Engineer: The target is the Spo0E-like sporulation regulatory protein from Clostridium, and the binder is an antibody Fv. The site is mostly helical, with greasy side chains set among acids and lysines. How does a binder cover the greasy part without leaving charges badly matched? Here are the sequences, with residues numbered sequentially along each chain.

Target: MKEIYSNLQLFYTAIREMEELKLKNNEAISQLNQAMEKARADLYKAIEIYGRSSNEVVIASQKLDELIVNAYKEQLNTNNK

Starting heavy-chain and light-chain: VH: EVQLVESGGGLVQPGGSLRLSCAASGFTFSNAPMSWVRQAPGKGLEWVSVIAYSGKLYYADSVKGRFTISRHNSKNTLYLQMNSLRAEDTAVYYCARAGGDNNVWGQGTTVTVSS VL: DIVMTQSPSFLSASVGDRVTITCRASQGSYNYFLAWYQQKPGKAPKLLIYATSILQSGVPSRFSGSGSGTEFTLTISSLQPEDFATYYCQQYDYGTQWTFGQGTKLEIK

Predicted starting complex, target first:
Amino acid sequence: MKEIYSNLQLFYTAIREMEELKLKNNEAISQLNQAMEKARADLYKAIEIYGRSSNEVVIASQKLDELIVNAYKEQLNTNNK
Amino acid sequence: EVQLVESGGGLVQPGGSLRLSCAASGFTFSNAPMSWVRQAPGKGLEWVSVIAYSGKLYYADSVKGRFTISRHNSKNTLYLQMNSLRAEDTAVYYCARAGGDNNVWGQGTTVTVSS
Amino acid sequence: DIVMTQSPSFLSASVGDRVTITCRASQGSYNYFLAWYQQKPGKAPKLLIYATSILQSGVPSRFSGSGSGTEFTLTISSLQPEDFATYYCQQYDYGTQWTFGQGTKLEIK
């Protein structure tokens, strides 16, 4: 439960920051944004189909967290160029 | 102990109707995502229908409009109403608790659609 | 619609062999909701692996799963007599499809 809300908050922050970078270098950032949006949609579908307490929701939340971490890594790489 | 027991299978003519039941025990049945999966003789597994945790209903294209999944929470029973039956609906029908680590299957009930 | 294709359709092997069964999705997917089932004649399927690589409780550690994108594998590291069965992959993800592969029959050589 707490991890799900925390990951959603991190998702919205990461999307905002990645949108600001998009105007500078957009291909890798656009692909990461699309993957994060899909992972968010997948998390909501997992909640609907399998329920909040399911392992499917835990796994979908972990996938979103992995993508958020990758987005911050790509943000740092873009800023250093 | 988690158990699922299907019943209601039998021989029926094409165009006929049949209702399958799946009695559940050993877990909290209300809102548990549940599914029907069938297996034609000598063939592989084919999903038929899912009832989601939310109560949303899903059907395979091959049965949409003819089959209806439902449940009665106070009876711990899942149902599959099958109408307008065809020869290709002949199969063993399994009920299952959907999802990963909670996956449990019944032993199946046989439906034969023949003239 | 996603089609799951297994290879091989039939596999003949000896006790002690390492066996690999492949499942390929017809569309590129981030499908981490892929399961593997074992089915013996006259019995219901039994879940072995869910979420691509997570071993179900009570399943022997000789079974493992891996894969990403469109290609997934089930591996049995040292085949035992009780492992002769038909194996199915299933995509059970957050889409509206819970599609099974056509099956792989594993027989004694």

Analyst: On the target, Ile49, Tyr50 and Ile59 offer apolar or aromatic surface, while Lys38, Asp42, Lys45, Glu48 and Glu56 bring charge. The heavy-chain sits over Glu48 to Gly51 and reaches Asn55 and Glu56; the light-chain covers much of the rest, largely with aromatics. Everything said here about poses and binding is calculated from modeled structures, and no experiment has tested it. A step replaces the working design only if its computed binding goes up.

Engineer: The first step pairs P33K in CDR-H1 with Y53V in CDR-H2, both heavy-chain. What happens?

Analyst: Computed binding goes down sharply, so the working design stays. Heavy-chain Pro33 rests against target Tyr50, and heavy-chain Tyr53 covers Tyr50 and Gly51 while its backbone bonds to that of Ile49. The variant has no reliable pose, so its new contacts can't be read. Plausibly, a charged Lys and a smaller Val both suit Tyr50 poorly, but the pair can't be separated.

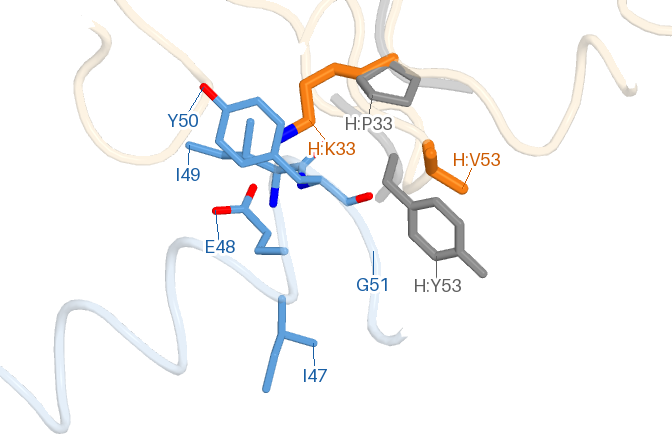
Heavy-chain P33K and Y53V, laid onto the earlier design's pose, with the old side chains gray, the new ones orange and target residues including Glu48, Ile49 and Tyr50 blue. Only one of the repeated predictions is pictured each time, with dashes for its possible hydrogen bonds; the text counts only contacts that most of the models share.

Engineer: And heavy-chain P33I together with G100P in CDR-H3?

Analyst: This pair is predicted to weaken binding by a large margin, and both mutations are dropped. Ile33 is apolar, like the proline it replaces, at the Tyr50 contact. Gly100 hydrogen-bonds through its backbone to target Glu56, and proline is a far more rigid residue, which may disturb that bond. With no dependable pose, that remains an inference, and neither mutation can be blamed alone.

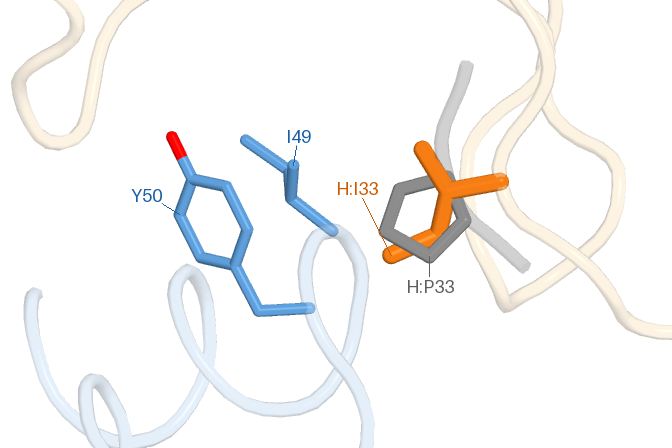
Heavy-chain P33I beside target Ile49 and Tyr50.

Engineer: Next come two asparagines in CDR-H2 of the heavy-chain, Y53N and Y58N.

Analyst: Again a large predicted loss, and the working design is unchanged. Tyr53 lies on target Tyr50 and Gly51, and Tyr58 hydrogen-bonds to target Glu48. Asparagine is polar but smaller and not aromatic, so it probably can't replace the surface that Tyr53 provides. The model doesn't place this variant with confidence, so what either Asn does is unknown.

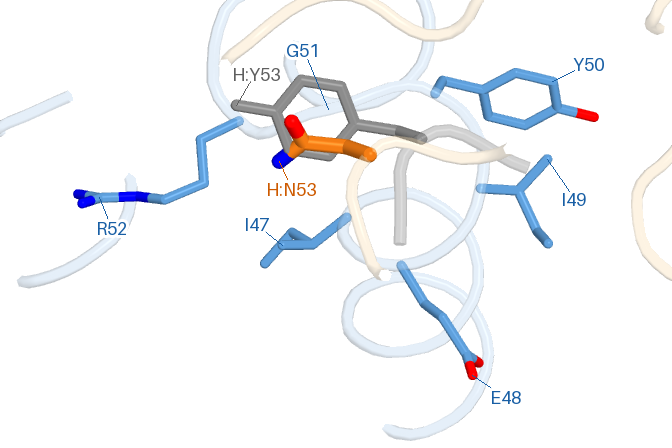
Heavy-chain Y53N near target Glu48, Ile49, Tyr50 and Gly51.

Engineer: What about heavy-chain Y58Q with light-chain G95A, the second one in CDR-L3?

Analyst: Computed binding goes down, though less drastically, and neither mutation is kept. Gln58 loses the bond to target Glu48 and finds no lasting partner, while heavy-chain Lys56 forms a salt bridge with that same Glu48. Light-chain Ala95 settles against Ile49, which Gly95 only grazes. Elsewhere, light-chain Phe33, Tyr92 and Tyr94 each give up a contact. The likeliest reading is that these losses outweigh the gains, without showing which mutation causes them.

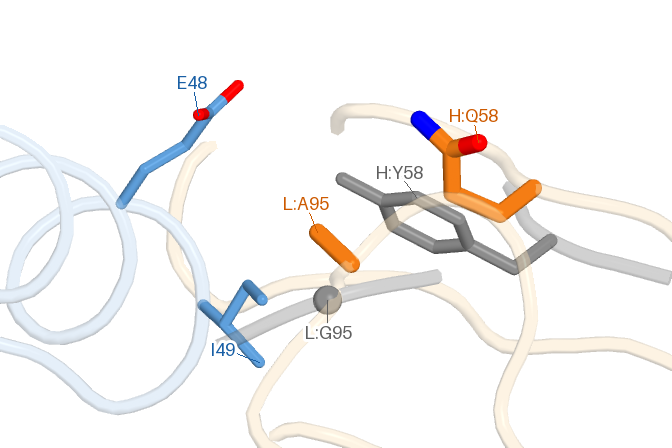
Heavy-chain Y58Q and light-chain G95A, with target Glu48 and Ile49.

Engineer: The following step joins heavy-chain Y53L to light-chain Y50H, a framework position.

Analyst: It is predicted to weaken binding, so the working design carries on as before. Leu53 keeps the backbone bond with target Ile49 and still touches Tyr50, but no longer covers Gly51. Light-chain Tyr50 hydrogen-bonds to target Asn55; His50 has no steady contact at all. Light-chain Tyr30 also comes away from Lys38. The smaller, non-aromatic Leu and the lost Asn55 bond could both contribute.

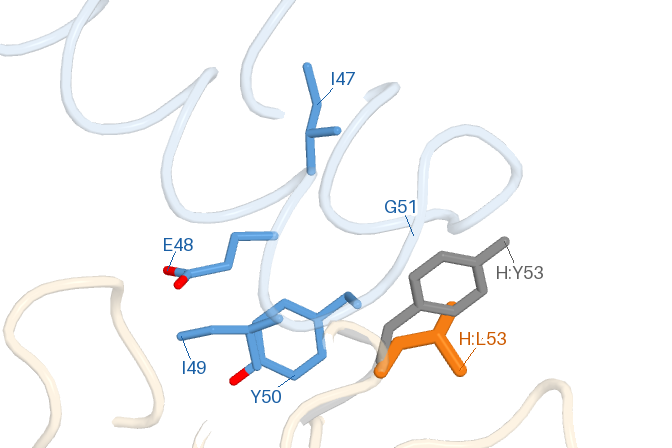
Heavy-chain Y53L beside target Ile49, Tyr50 and Gly51.

Engineer: Now a single mutation, heavy-chain G99E in CDR-H3.

Analyst: Computed binding goes down, and Gly99 stays. The glycine lightly touches target Tyr50 and Glu56, and Glu99 does little more, adding only a glancing contact with Ser54. Meanwhile light-chain Phe33 leaves Ile59, Tyr92 leaves Glu56, and Trp98 loses its hydrogen bond to Tyr50. A long acidic side chain probably gains little beside the acidic Glu56.

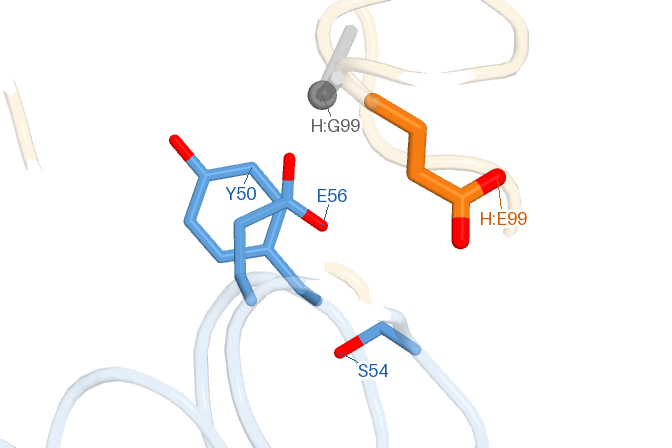
Heavy-chain G99E near target Tyr50, Ser54 and Glu56.

Engineer: On the light-chain, what does N31E in CDR-L1 do?

Analyst: Computed binding barely moves, and the mutation is not carried forward. Neither Asn31 nor Glu31 has a steady contact with the target, so a flat result is unsurprising. The added negative charge seems to find nothing close enough to matter.

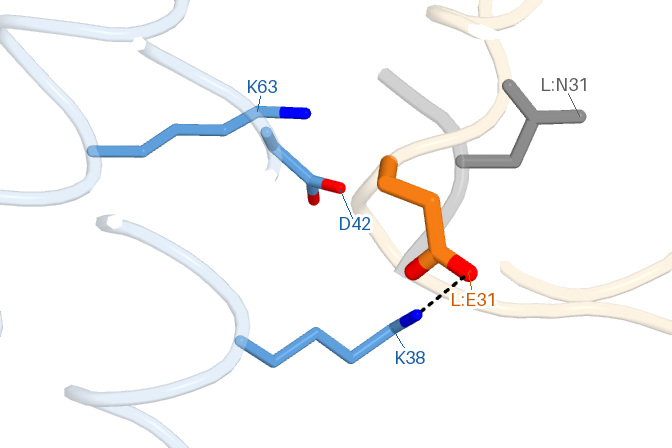
Light-chain N31E, with target Lys38, Asp42 and Lys63.

Engineer: Back to heavy-chain position 99, this time with the shorter acid, G99D.

Analyst: No real change is predicted, and the working design keeps glycine. Asp99 makes fuller contact with target Tyr50. In the light-chain, Ala51 gains Ile59 and Asp93 pairs with Lys38, though close to the like-charged Asp42. Against that, Phe33 loses Glu56 and Ile59, and Tyr92 loses Glu56. Gains and losses may roughly cancel. Since Asp is as negative as Glu, charge alone doesn't explain the G99E result; side-chain length may matter.

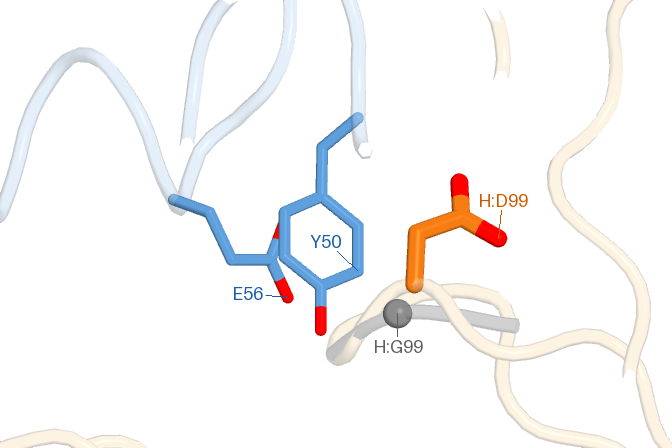
Heavy-chain G99D near target Tyr50 and Glu56.

Engineer: Then heavy-chain A52Y in CDR-H2, with light-chain Y50P.

Analyst: Computed binding goes down steeply, and both mutations are discarded. The small heavy-chain Ala52 sits against target Ile49, where a bulky Tyr may not fit. Proline at light-chain 50 lacks the hydroxyl group of Tyr, whose side chain is suited to the Asn55 hydrogen bond. No trustworthy pose emerges, so the two effects stay entangled.

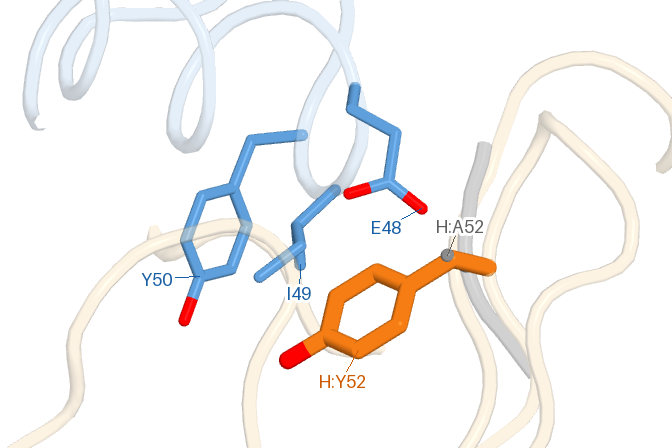
Heavy-chain A52Y, laid onto the earlier design's pose, with target Glu48, Ile49 and Tyr50.

Engineer: How does heavy-chain Y53P fare alongside light-chain Y94W in CDR-L3?

Analyst: Binding is predicted to weaken greatly, and the working design holds. Proline at 53 removes an aromatic ring from Tyr50 and Gly51 and stiffens a stretch whose backbone bonds with Ile49. Light-chain Tyr94 lies on target Asp42 and Lys45; Trp is aromatic too, but larger. The variant's pose is unreliable, so Trp94 can't be judged by itself.

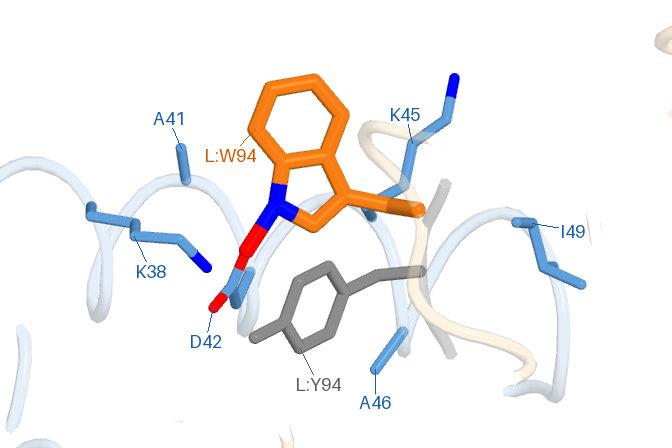
Light-chain Y94W near target Asp42, Lys45 and Ile49.

Engineer: The next step changes two CDR-L3 tyrosines of the light-chain, Y92L and Y94D.

Analyst: Computed binding goes up, and both mutations enter the working design. Tyr92 bonds through its backbone to target Tyr50 and touches Glu56; Leu92 instead lies on Ile49, an apolar match. Asp94 gives up Tyr94's contacts with Asp42 and Lys45 and makes no steady ones. Around them, light-chain Tyr30 reaches Asp42, Phe33 shifts from Glu56 and Ile59 to Tyr50, and heavy-chain Asp101 bonds to the backbone of Asn55. Trp98 loses its bond to Tyr50. The Leu92 contact is a reasonable partial explanation, but the pair shares the credit.

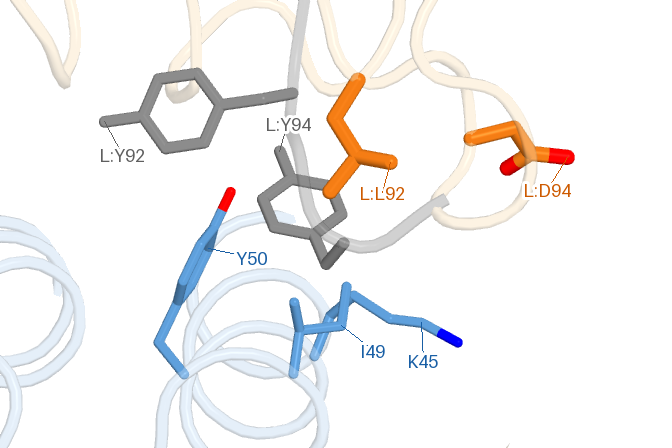
Light-chain Y92L and Y94D, with the old binder laid onto the new pose beside target Lys45, Ile49 and Tyr50.

Engineer: With those two in place, what do heavy-chain S54K and light-chain Y30T do?

Analyst: Computed binding stays about level, so neither is adopted. Lys54 keeps the backbone bond and the contact with target Glu48, but comes near the like-charged Arg52. Light-chain Thr30 only brushes Lys38 and Asp42, where Tyr30 has a firmer hold on Asp42. Lys54 beside an acid and an arginine may be a wash, though the pair could hide opposing effects.

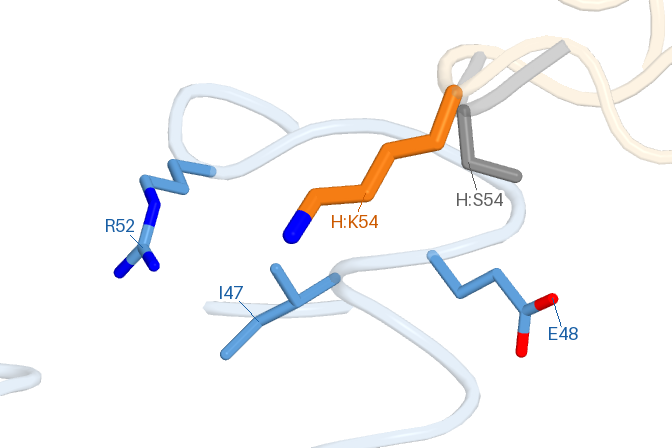
Heavy-chain S54K near target Ile47, Glu48 and Arg52.

Engineer: And heavy-chain P33L with light-chain Y30D?

Analyst: Computed binding goes down by a wide margin, and the working design is untouched. Leu33 replaces the proline at target Tyr50, while Asp30 puts a negative charge where Tyr30 meets the equally negative Asp42. That repulsion is a sensible suspect, but the pose is too uncertain to confirm it, and Leu33 may be equally responsible.

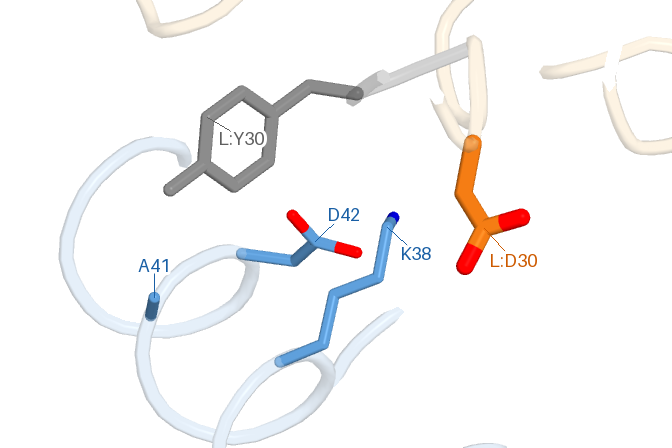
Light-chain Y30D, laid onto the earlier design's pose, with target Lys38, Ala41 and Asp42.

Engineer: Next, heavy-chain K56G in CDR-H2 and light-chain G95Y.

Analyst: The pair is predicted to weaken binding, and it is left out. Gly56 removes a lysine that sits near the like-charged target Lys45, and Tyr95 gains broad contact with Lys45 and Ile49. Both sound helpful, yet heavy-chain Asp101 loses its bond to the Asn55 backbone and light-chain Tyr50 loses its contact with Asn55. Those losses may dominate, but the contacts don't settle why.

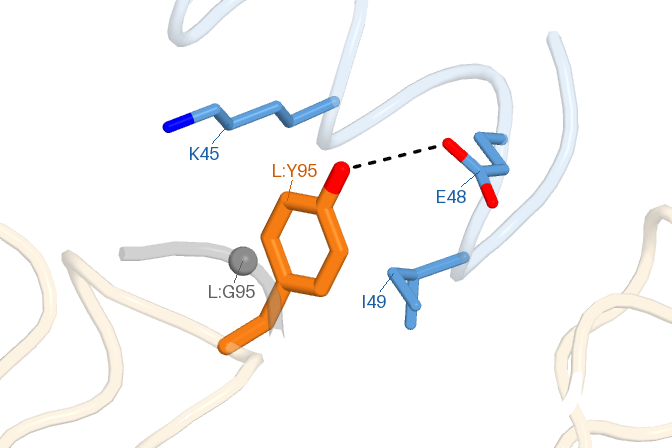
Light-chain G95Y beside target Lys45, Glu48 and Ile49.

Engineer: What does light-chain Y32F in CDR-L1 do on its own?

Analyst: It is predicted to strengthen binding, and Phe32 joins the working design. Tyr32 touches target Ile59, Ala60 and Lys63; Phe32 keeps the first two and exchanges Lys63 for Asp42. Light-chain Ala51 also gains Ile59. Losing the polar hydroxyl probably suits the apolar Ile59 and Ala60, and here no second mutation clouds the comparison.

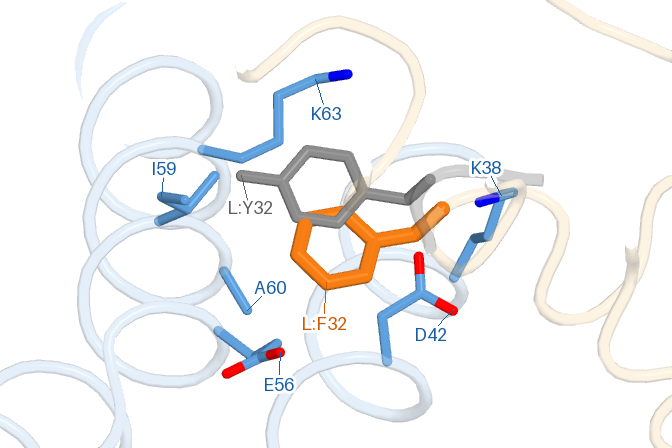
Light-chain Y32F near target Asp42, Ile59, Ala60 and Lys63.

Engineer: And heavy-chain K56S combined with G99D?

Analyst: Computed binding is essentially unchanged, so the working design keeps Lys56 and Gly99. Ser56 hydrogen-bonds to target Glu48, which Lys56 barely meets, and Asp99 lies against Tyr50. In exchange, Tyr53 loses a backbone bond with Glu48, Asp101 its bond to Asn55, and light-chain Tyr50 its contact with Asn55. New and lost contacts may offset each other.

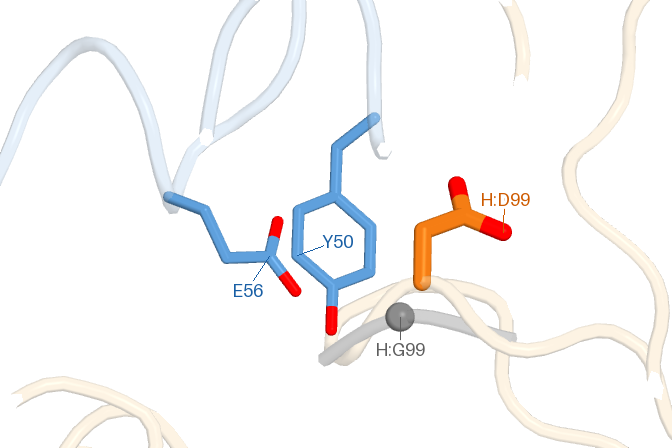
Heavy-chain G99D near target Tyr50 and Glu56.

Engineer: Where does that leave the best design overall?

Analyst: It is the working design with light-chain Y92L, Y94D and Y32F, and the heavy-chain as it began. Its computed binding is far above the start's, with moderate confidence in the interface.

Final heavy-chain and light-chain: VH: EVQLVESGGGLVQPGGSLRLSCAASGFTFSNAPMSWVRQAPGKGLEWVSVIAYSGKLYYADSVKGRFTISRHNSKNTLYLQMNSLRAEDTAVYYCARAGGDNNVWGQGTTVTVSS VL: DIVMTQSPSFLSASVGDRVTITCRASQGSYNFFLAWYQQKPGKAPKLLIYATSILQSGVPSRFSGSGSGTEFTLTISSLQPEDFATYYCQQLDDGTQWTFGQGTKLEIK

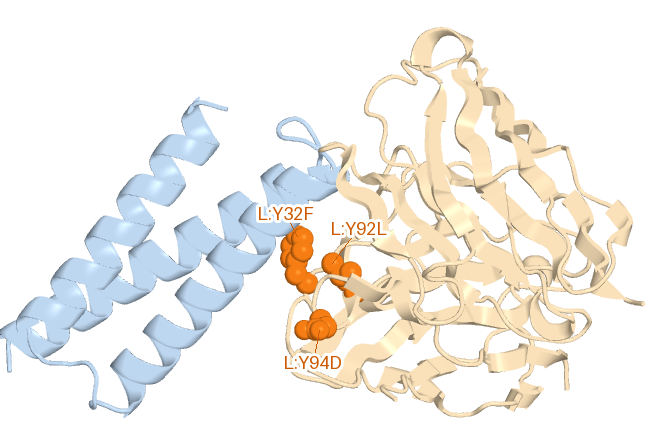
The whole final complex, with the target pale blue, the binder pale orange and the side chains that differ from the start as orange spheres.

Engineer: So what does this target want from a binder?

Analyst: The predictions favor an apolar light-chain surface. Phe32 against Ile59 and Ala60 is the clearest lesson, because Y32F is tested alone. Leu92 is favored only as a partner of Asp94, and in the final model it lies on Lys45 rather than Ile49.

On the heavy-chain, they favor keeping Pro33 and Tyr53 at Tyr50, small Ala52 at Ile49, Tyr58 for its bond to Glu48, and Gly100 for its backbone bond to Glu56. Every replacement tried there comes out worse, but always in a pair, so each position's share is unproven. The same caution covers light-chain Tyr50, which serves Asn55.

What to avoid is a long acid at heavy-chain 99, where Glu hurts but Asp is neutral. An acid at light-chain 30, facing Asp42, is also suspect, though less certainly. Finally, a new contact isn't enough: light-chain G95A and G95Y both gain one at Ile49, yet each belongs to a pair predicted to bind less well.